Engineering a nanobody against a molybdopterin synthase sulfur carrier subunit

The target is the sulfur carrier subunit of molybdopterin synthase from Actinomycetota, a small protein that delivers sulfur for molybdenum cofactor synthesis. Its site spans several strands, the neighbouring loops and helices, and the C-terminal tail.

Target sequence: MEQELRDDLDHGGARGTGALVRVRHFAAARAAAGVPEEELDLAGEVDLGAVVAELERRHGDRMARVLASVSFLVDGVAARGRDTPLPAVCSVDVLPPFAGG

Starting nanobody sequence: QVQLQESGGGLVQPGGSLRLSCAASGDTSGIQMVGWYRQAPGHQRELVAVKNGDDVPDYTESVKGRFTISRDNARKMVYLQMNSLKPEDTAVYYCNAMRPVHPYVPGEVYVYWGQGTQVTVSS

Predicted starting complex, target first:
């Protein structure tokens, strides 16, 4: 039992035990969140969908409507979808929606 | 494909100014969002500025009032004017360009990156 506690600081490989995610909000997402950034400490298997769900829980229906139209970068890399798995420590940028035609 | 090439980086004293340029080439017709990111040693790459079409640009808090992103579509150029530079602005600056995978369907984007240009602010 005590040996397992000593190894908590070096988590290589699988990311099924959670993620610390710094979310940076821009444009309408910043307005909906009321802050320019926030940190999420999420348990379990964490994907971008889990981040979206937590942001919606924190900030309500206005955030949910905004997040339906935004794009996400995970550590500067475009996310393909909400099932994008997240590293144990990462940043998510919530970008404004593209200007439509 | 889109290729991006940054220029204009260099060594500057605190309080000084630099203008970064980003030249785009290739099939740029679908690019709707452009931005500047930066990465200092030992830090994650962070978004500095984003310009989405004709919308008002947005900036990370630490550069508001000091940095200005602009875009010249006719010349296929993106710029970052950096004023009142501080040592903490020292980083490699990357231009990026993004277009939607599917118009009017939010989510996936194509993202193109430049190779980066070094900005060093040193006393």
């Amino acid at each position: 039992m005590e040996q397992e506690l000593r190894d908590d600081l070096d988590h290589g490989g699988a990311r099924g035990t959670g993620a610390l995610v710094r979310v940076r909000h821009f444009a309408a997402a910043r307005a909906a969140a009321g802050v320019p950034e926030e940190e999420l400490d999420l348990a379990g298997e964490v994907d971008l969908g889990a981040v979206v769900a937590e942001l919606e829980r924190r900030h309500g229906d206005r955030m949910a409507r905004v997040l339906a139209s935004v794009s996400f970068l995970v550590d500067g890399v475009a996310a393909r979808g909400r099932d994008t798995p997240l590293p144990a420590v990462c940043s998510v940028d919530v970008l404004p929606p593209f200007a439509g035609g | 494909q889109v290729q991006l090439q940054e220029s204009g980086g260099g060594l500057v004293q605190p309080g000084g100014s630099l203008r970064l340029s980003c030249a785009a080439s290739g099939d740029t017709s679908g690019i709707q969002m452009v931005g500047w990111y930066r990465q200092a040693p030992g830090h994650q790459r962070e978004l500095v500025a984003v310009k989405n079409g004709d919308d008002v640009p947005d900036y990370t808090e630490s550069v508001k009032g000091r940095f200005t992103i602009s875009r010249d579509n006719a010349r296929k150029m993106v710029y970052l004017q950096m004023n009142s530079l501080k040592p903490e602005d020292t980083a490699v600056y990357y231009c990026n360009a993004m277009r939607p995978v599917h118009p009017y369907v939010p989510g996936e984007v194509y993202v193109y990156w430049g190779q980066g240009t070094q900005v060093t602010v040193s006393s």

Residues are numbered sequentially along each chain, not by an antibody scheme. All structures and binding outcomes here are computational estimates, and none has been measured.

At the start, nanobody Gln32 and Met33 in CDR1, with Met98 and Pro100 in CDR3, gather around Phe98 of the target's tail. Asp58 in CDR2 forms a salt bridge with target Arg30, while framework Tyr37 and Leu47 cover target Leu73 and Phe26. Substitutions always refer to the nanobody, and each mutant is built on and compared with the working design, the best so far.

The mutant Q32I/M33V/Y104Q/V111W is predicted to impair binding severely, and yields no reliable model of the complex. Valine may be too short to replace Met33 against target Leu95, Pro96 and Phe98, and tryptophan may crowd target Ala78, which Val111 touches. The starting design is kept.

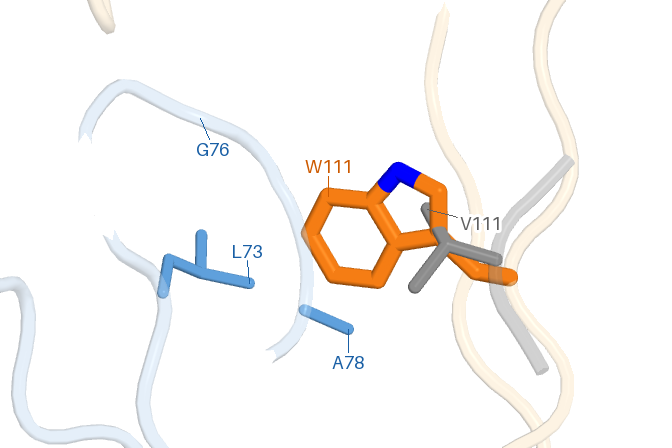
V111W near target Leu73, Gly76 and Ala78, with the old side chain gray, the new one orange and target residues blue. These views use one predicted model apiece and draw its polar contacts as dashes; only those that persist from model to model count as bonds in the text.

M98I/Y104W/V111Q is expected to impair binding, again without a dependable pose. Branched isoleucine may fit target Leu95 and Phe98 less well than flexible Met98, and glutamine brings a polar amide to a nonpolar contact with target Ala78.

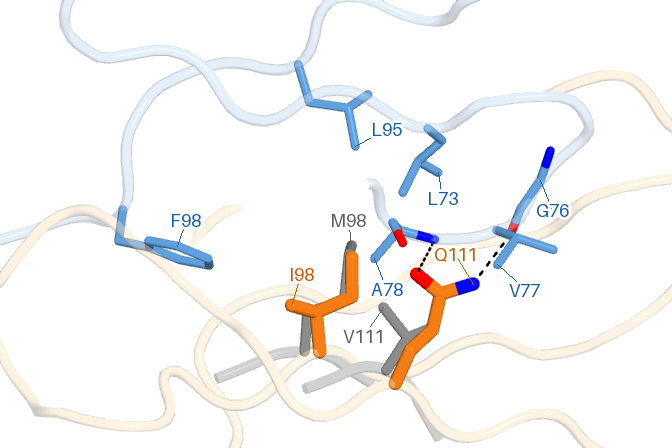
V111Q and M98I near target Leu73, Ala78, Leu95 and Phe98.

With Q32G/D55A/V109F/V111I, binding is predicted to improve. In CDR3, Val109 reached target Ala78 and Phe98; phenylalanine keeps both and adds Ser71 and Leu73. Position 111 shifts from target Ala78 to Leu73, Gly32 only grazes target Phe98, and position 55 still makes no lasting contact. Fuller coverage of a hydrophobic patch plausibly outweighs several lost contacts. This becomes the working design.

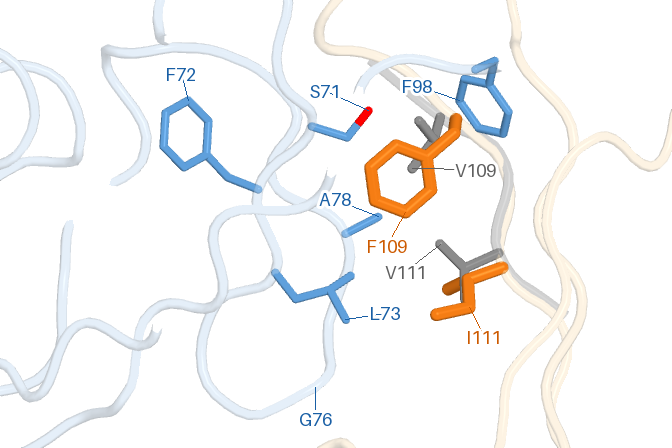
V109F and V111I near target Ser71, Leu73, Ala78 and Phe98.

M33L/N52D/Y104F/F109Y is predicted to impair binding greatly, leaving the pose uncertain. Asn52 in CDR2 hydrogen-bonds to the backbone of target Pro97 and Ala99, and aspartate lacks its side-chain donor. Tyr109 would also carry a hydroxyl into mostly nonpolar surroundings.

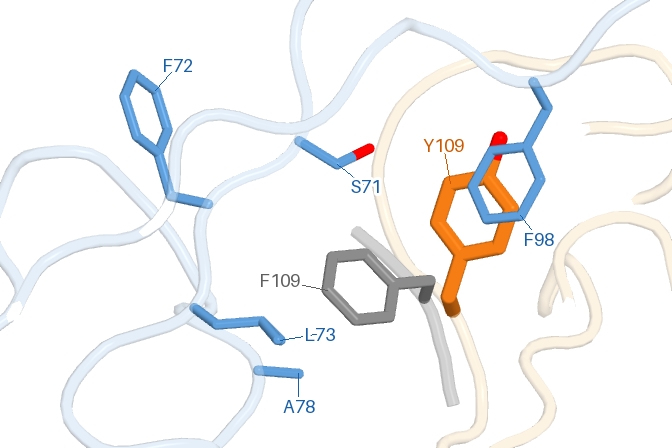
F109Y overlaid on the earlier design's pose, near target Ser71, Leu73 and Phe98.

For G53D/Y59L/Y104P/G107S, the prediction is that binding is strongly impaired, and no trustworthy complex emerges. The replaced residues touch the target lightly or not at all, so contacts offer little explanation. Removing two glycines and adding a proline may disturb the loops.

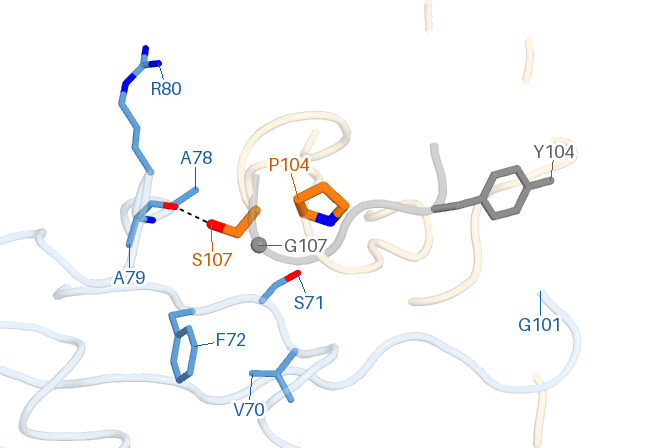
G107S and Y104P near target Val70, Ser71, Ala79 and Arg80.

N52R/P100S/E108L is likewise expected to impair binding badly, with no clear placement on the target. Arginine may be too long for the space Asn52 occupies beside the tail, and serine gives up the ring that Pro100 lays against target Phe98.

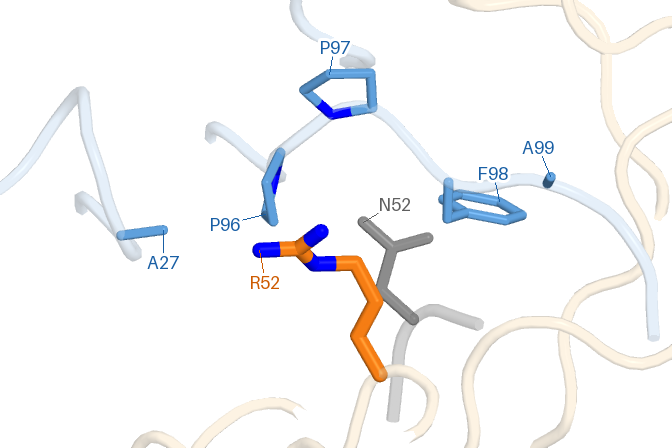
N52R near target Pro96, Pro97, Phe98 and Ala99.

N52A/Y104G/Y112W is predicted to improve binding. Alanine surrenders the hydrogen bonds of Asn52 but rests on target Pro96, as nanobody Met33 and Val50 now do too. Positions 104 and 112 in CDR3 make no stable contact before or after. A small side chain at 52 may let the tail settle closer, though its effect is not isolated. All three substitutions are carried forward.

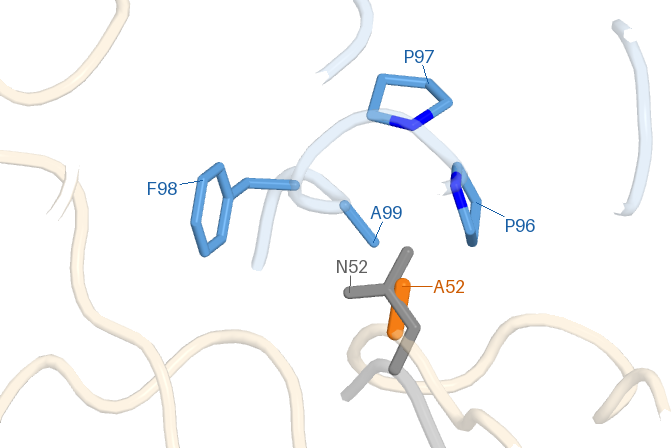
N52A near target Pro96, Pro97, Phe98 and Ala99.

Y59F/M98R/F109W is computed to impair binding sharply and cannot be placed with confidence. Arg98 would put a charge against target Leu95 and Phe98, while tryptophan may overfill the space held by Phe109.

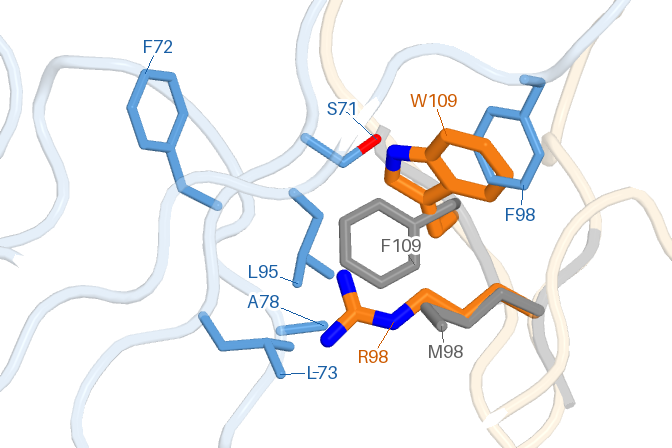
F109W and M98R overlaid on the earlier design's pose, near target Leu73, Leu95 and Phe98.

The mutant D54E/A55G/E108D/F109A is predicted to impair binding heavily, also without a credible pose. Alanine cannot span target Ser71, Leu73, Ala78 and Phe98 as Phe109 does, and aspartate shortens the side chain with which Glu108 meets target Arg80.

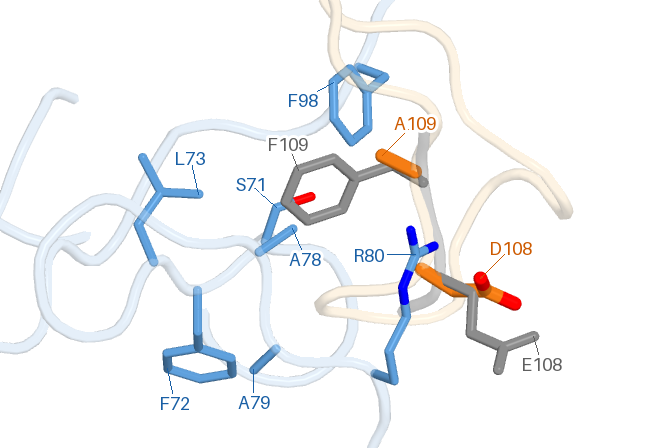
F109A and E108D near target Leu73, Ala78, Arg80 and Phe98.

With D54Q/Y59D/P106R, binding is expected to be greatly impaired. Pro106 in CDR3 lay against target Ala68 and Ser69; arginine keeps the Ser69 contact and hydrogen-bonds to the Ala68 backbone. The backbone of Asp59 bonds to target Arg30, and Gln54 makes no steady contact. However, nanobody Val50 and Ala52 both leave target Pro96. New hydrogen bonds apparently do not repay lost packing, or perhaps lost proline rigidity.

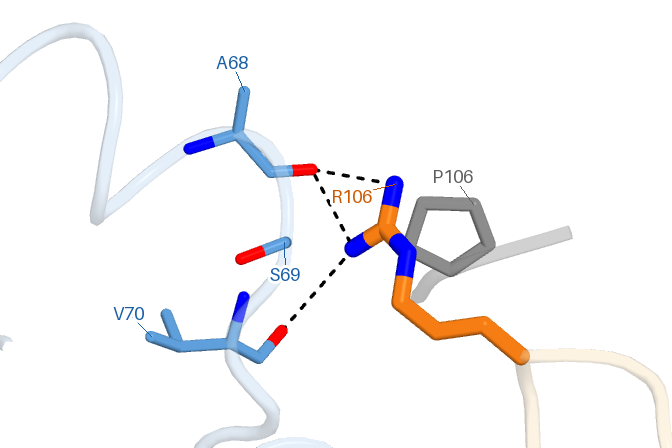
P106R near target Ala68, Ser69 and Val70.

M33Y/A52W/M98V is predicted to impair binding drastically, and its pose is unresolved. All three positions pack against the target's Leu95 to Phe98 stretch. Two large rings probably crowd it, while valine shortens the reach of position 98.

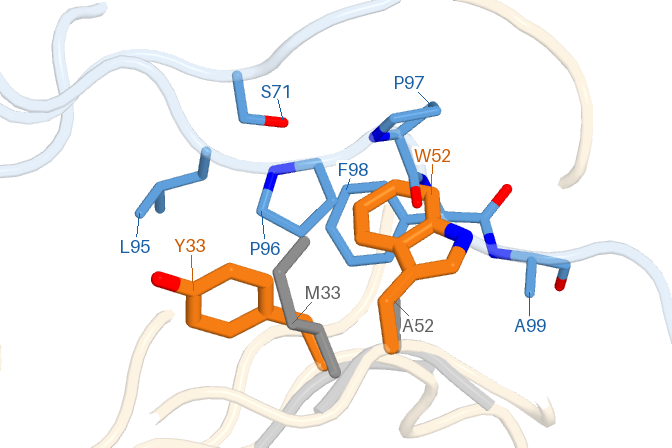
M33Y and A52W overlaid on the earlier design's pose, near target Leu95, Pro96 and Phe98.

G53A/E108P/F109L is modelled to impair binding. Leu109 retains target Ser71 and Phe98 but loses Leu73 and Ala78, Pro108 only brushes target Arg80, and Ala53 loses a faint contact with target Ala99. Despite new backbone hydrogen bonds elsewhere, leucine seems an incomplete replacement for the ring.

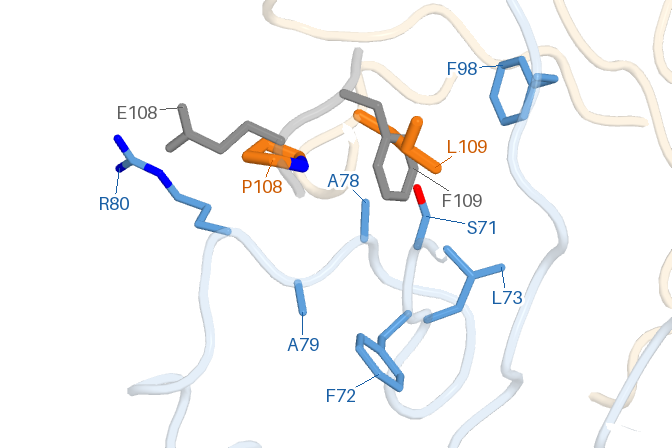
F109L and E108P near target Ser71, Leu73, Ala78, Arg80 and Phe98.

For D58T/Y59M/M98V/P100A, the prediction is greatly impaired binding with no settled pose. Asp58 packs against target Phe26, hydrogen-bonds to the Ala27 backbone and pairs with Arg30; neutral threonine cannot form that salt bridge. Val98 and Ala100 also offer target Phe98 less surface.

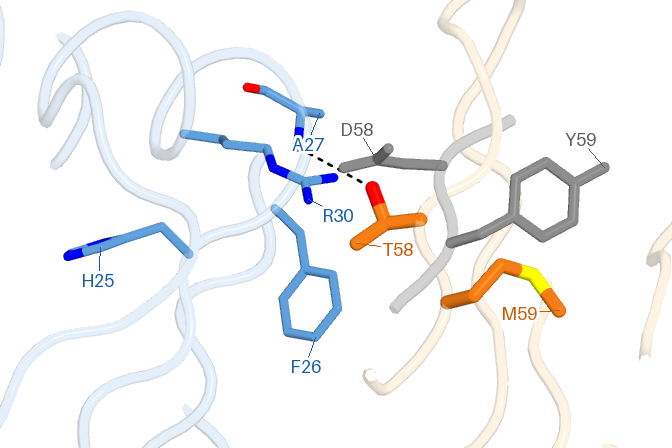
D58T and Y59M near target Phe26, Ala27 and Arg30.

G104S/V105D/G107Y is predicted to improve binding. Gly107 in CDR3 merely skimmed target Val70 and Ala79. Tyrosine packs against target Phe72, Arg80, Gly81 and Arg82, and hydrogen-bonds to both arginines. The backbones of nanobody Pro106 and Phe109 gain bonds to target Ser71 and Arg80, respectively. Positions 104 and 105 still lack steady contacts, so the ring is the likeliest contributor. The mutant becomes the working design.

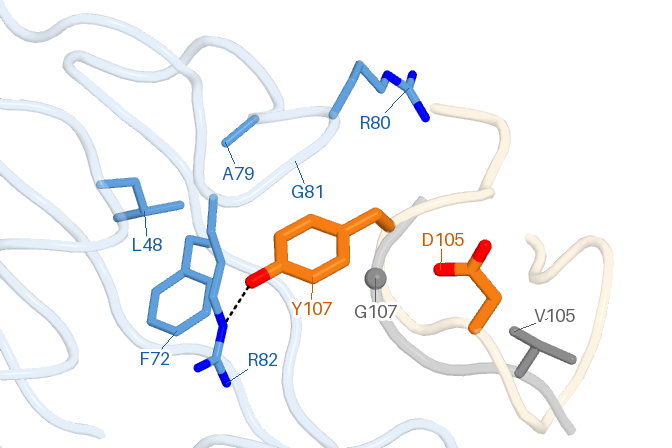
G107Y and V105D near target Phe72, Arg80, Gly81 and Arg82.

A52N/Y107G/F109V/I111V, which restores four starting residues, is expected to impair binding greatly. Asn52 recovers its hydrogen bonds to the tail, but Gly107 abandons target Phe72 and Arg82, and Val109 loses target Ser71 and the backbone bond to Arg80. Position 111 touches only lightly either way. The two rings appear to be worth more than the recovered bonds.

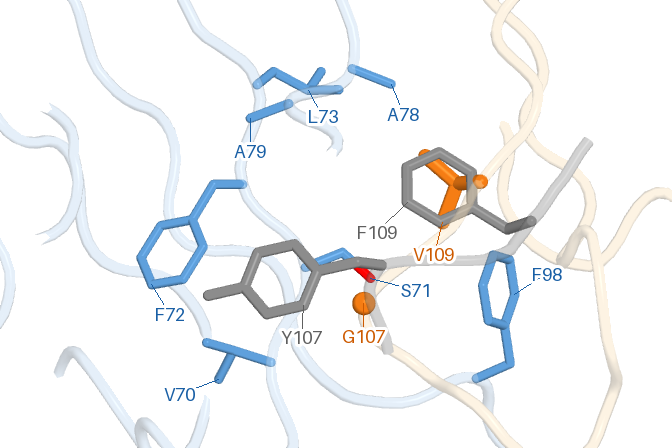
F109V and Y107G near target Ser71, Phe72, Ala78 and Phe98.

G53A/D54G/Y107F is predicted to impair binding. Phe107 stays against target Phe72 and Arg82, but loses the tyrosine's hydrogen bonds and its packing with Arg80 and Gly81. Positions 53 and 54 in CDR2 remain at the fringe of the tail. The ring appears less fully seated in this mutant.

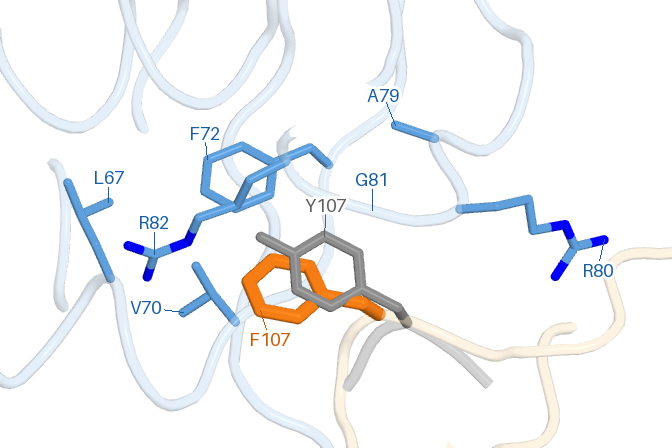
Y107F near target Phe72, Arg80, Gly81 and Arg82.

With G32L/G53Y/D58L, binding is computed to be severely impaired, and no reliable pose is found. Leucine removes the charge that pairs Asp58 with target Arg30, and bulky side chains replace two glycines close to target Ala99.

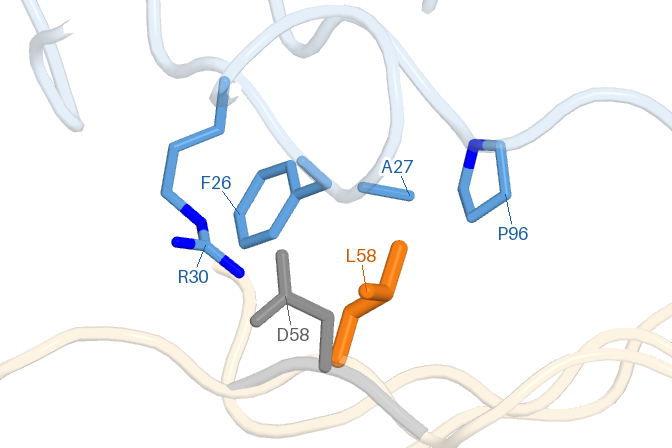
D58L overlaid on the earlier design's pose, near target Phe26, Ala27 and Arg30.

G53A/D54G/V101I/Y107F is predicted to improve binding. Phe107 lacks the tyrosine's hydrogen bond to target Arg82, but keeps its packing and its backbone bond to Arg80, and adds target Leu48 and Ala79. Ala53 and Gly54 touch the tail only lightly. V101I alone separates this mutant from G53A/D54G/Y107F, yet neither valine nor isoleucine at this CDR3 position contacts the target steadily. Direct contacts do not explain its effect; it may shape the loop so that the ring seats better.

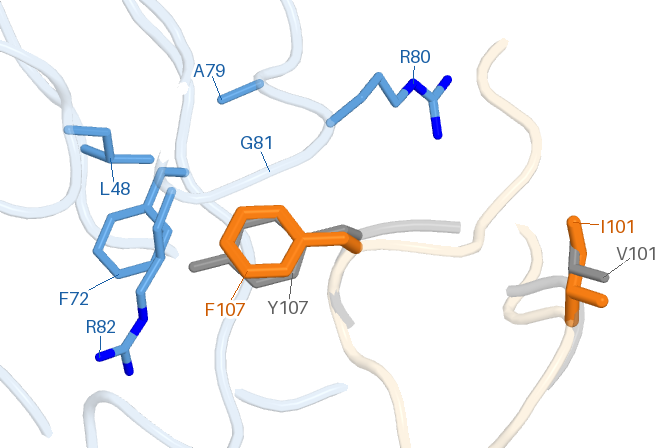
Y107F and V101I near target Leu48, Phe72, Ala79, Arg80 and Arg82.

This mutant is the best design overall, with a confidently modelled interface and much better predicted binding than the start. It carries Q32G/N52A/G53A/D54G/D55A/V101I/Y104S/V105D/G107F/V109F/V111I/Y112W.

Final nanobody sequence: QVQLQESGGGLVQPGGSLRLSCAASGDTSGIGMVGWYRQAPGHQRELVAVKAAGAVPDYTESVKGRFTISRDNARKMVYLQMNSLKPEDTAVYYCNAMRPIHPSDPFEFYIWWGQGTQVTVSS

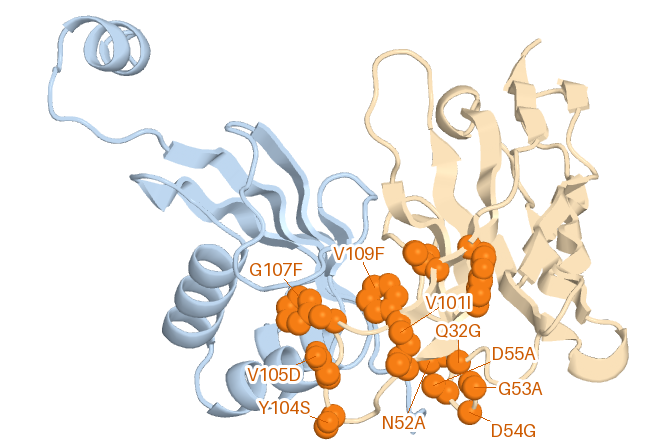
The final complex, with the target pale blue, the nanobody pale orange and side chains that differ from the start as orange spheres.

The predictions favor two aromatic side chains in CDR3. Phenylalanine at 109 spans target Ser71, Ala78 and Phe98. Position 107 covers target Phe72 and Arg80 to Arg82, using tyrosine or, with Ile101 present, phenylalanine. Beside these rings, backbone hydrogen bonds run from nanobody Pro106 to target Ser71, and from positions 107 and 109 to target Arg80.

Along the target's tail, the models favor hydrophobic Met33, Val50, Met98 and Pro100, with a small residue at 52. They also favor keeping acidic Asp58 opposite target Arg30, and framework Tyr37 and Leu47 over target Leu73 and Phe26. They disfavor bulk or charge at 52, replacing either methionine, removing the charge at 58, and shrinking or enlarging Phe109. Because substitutions were made in groups, these preferences are inferences from recurring patterns.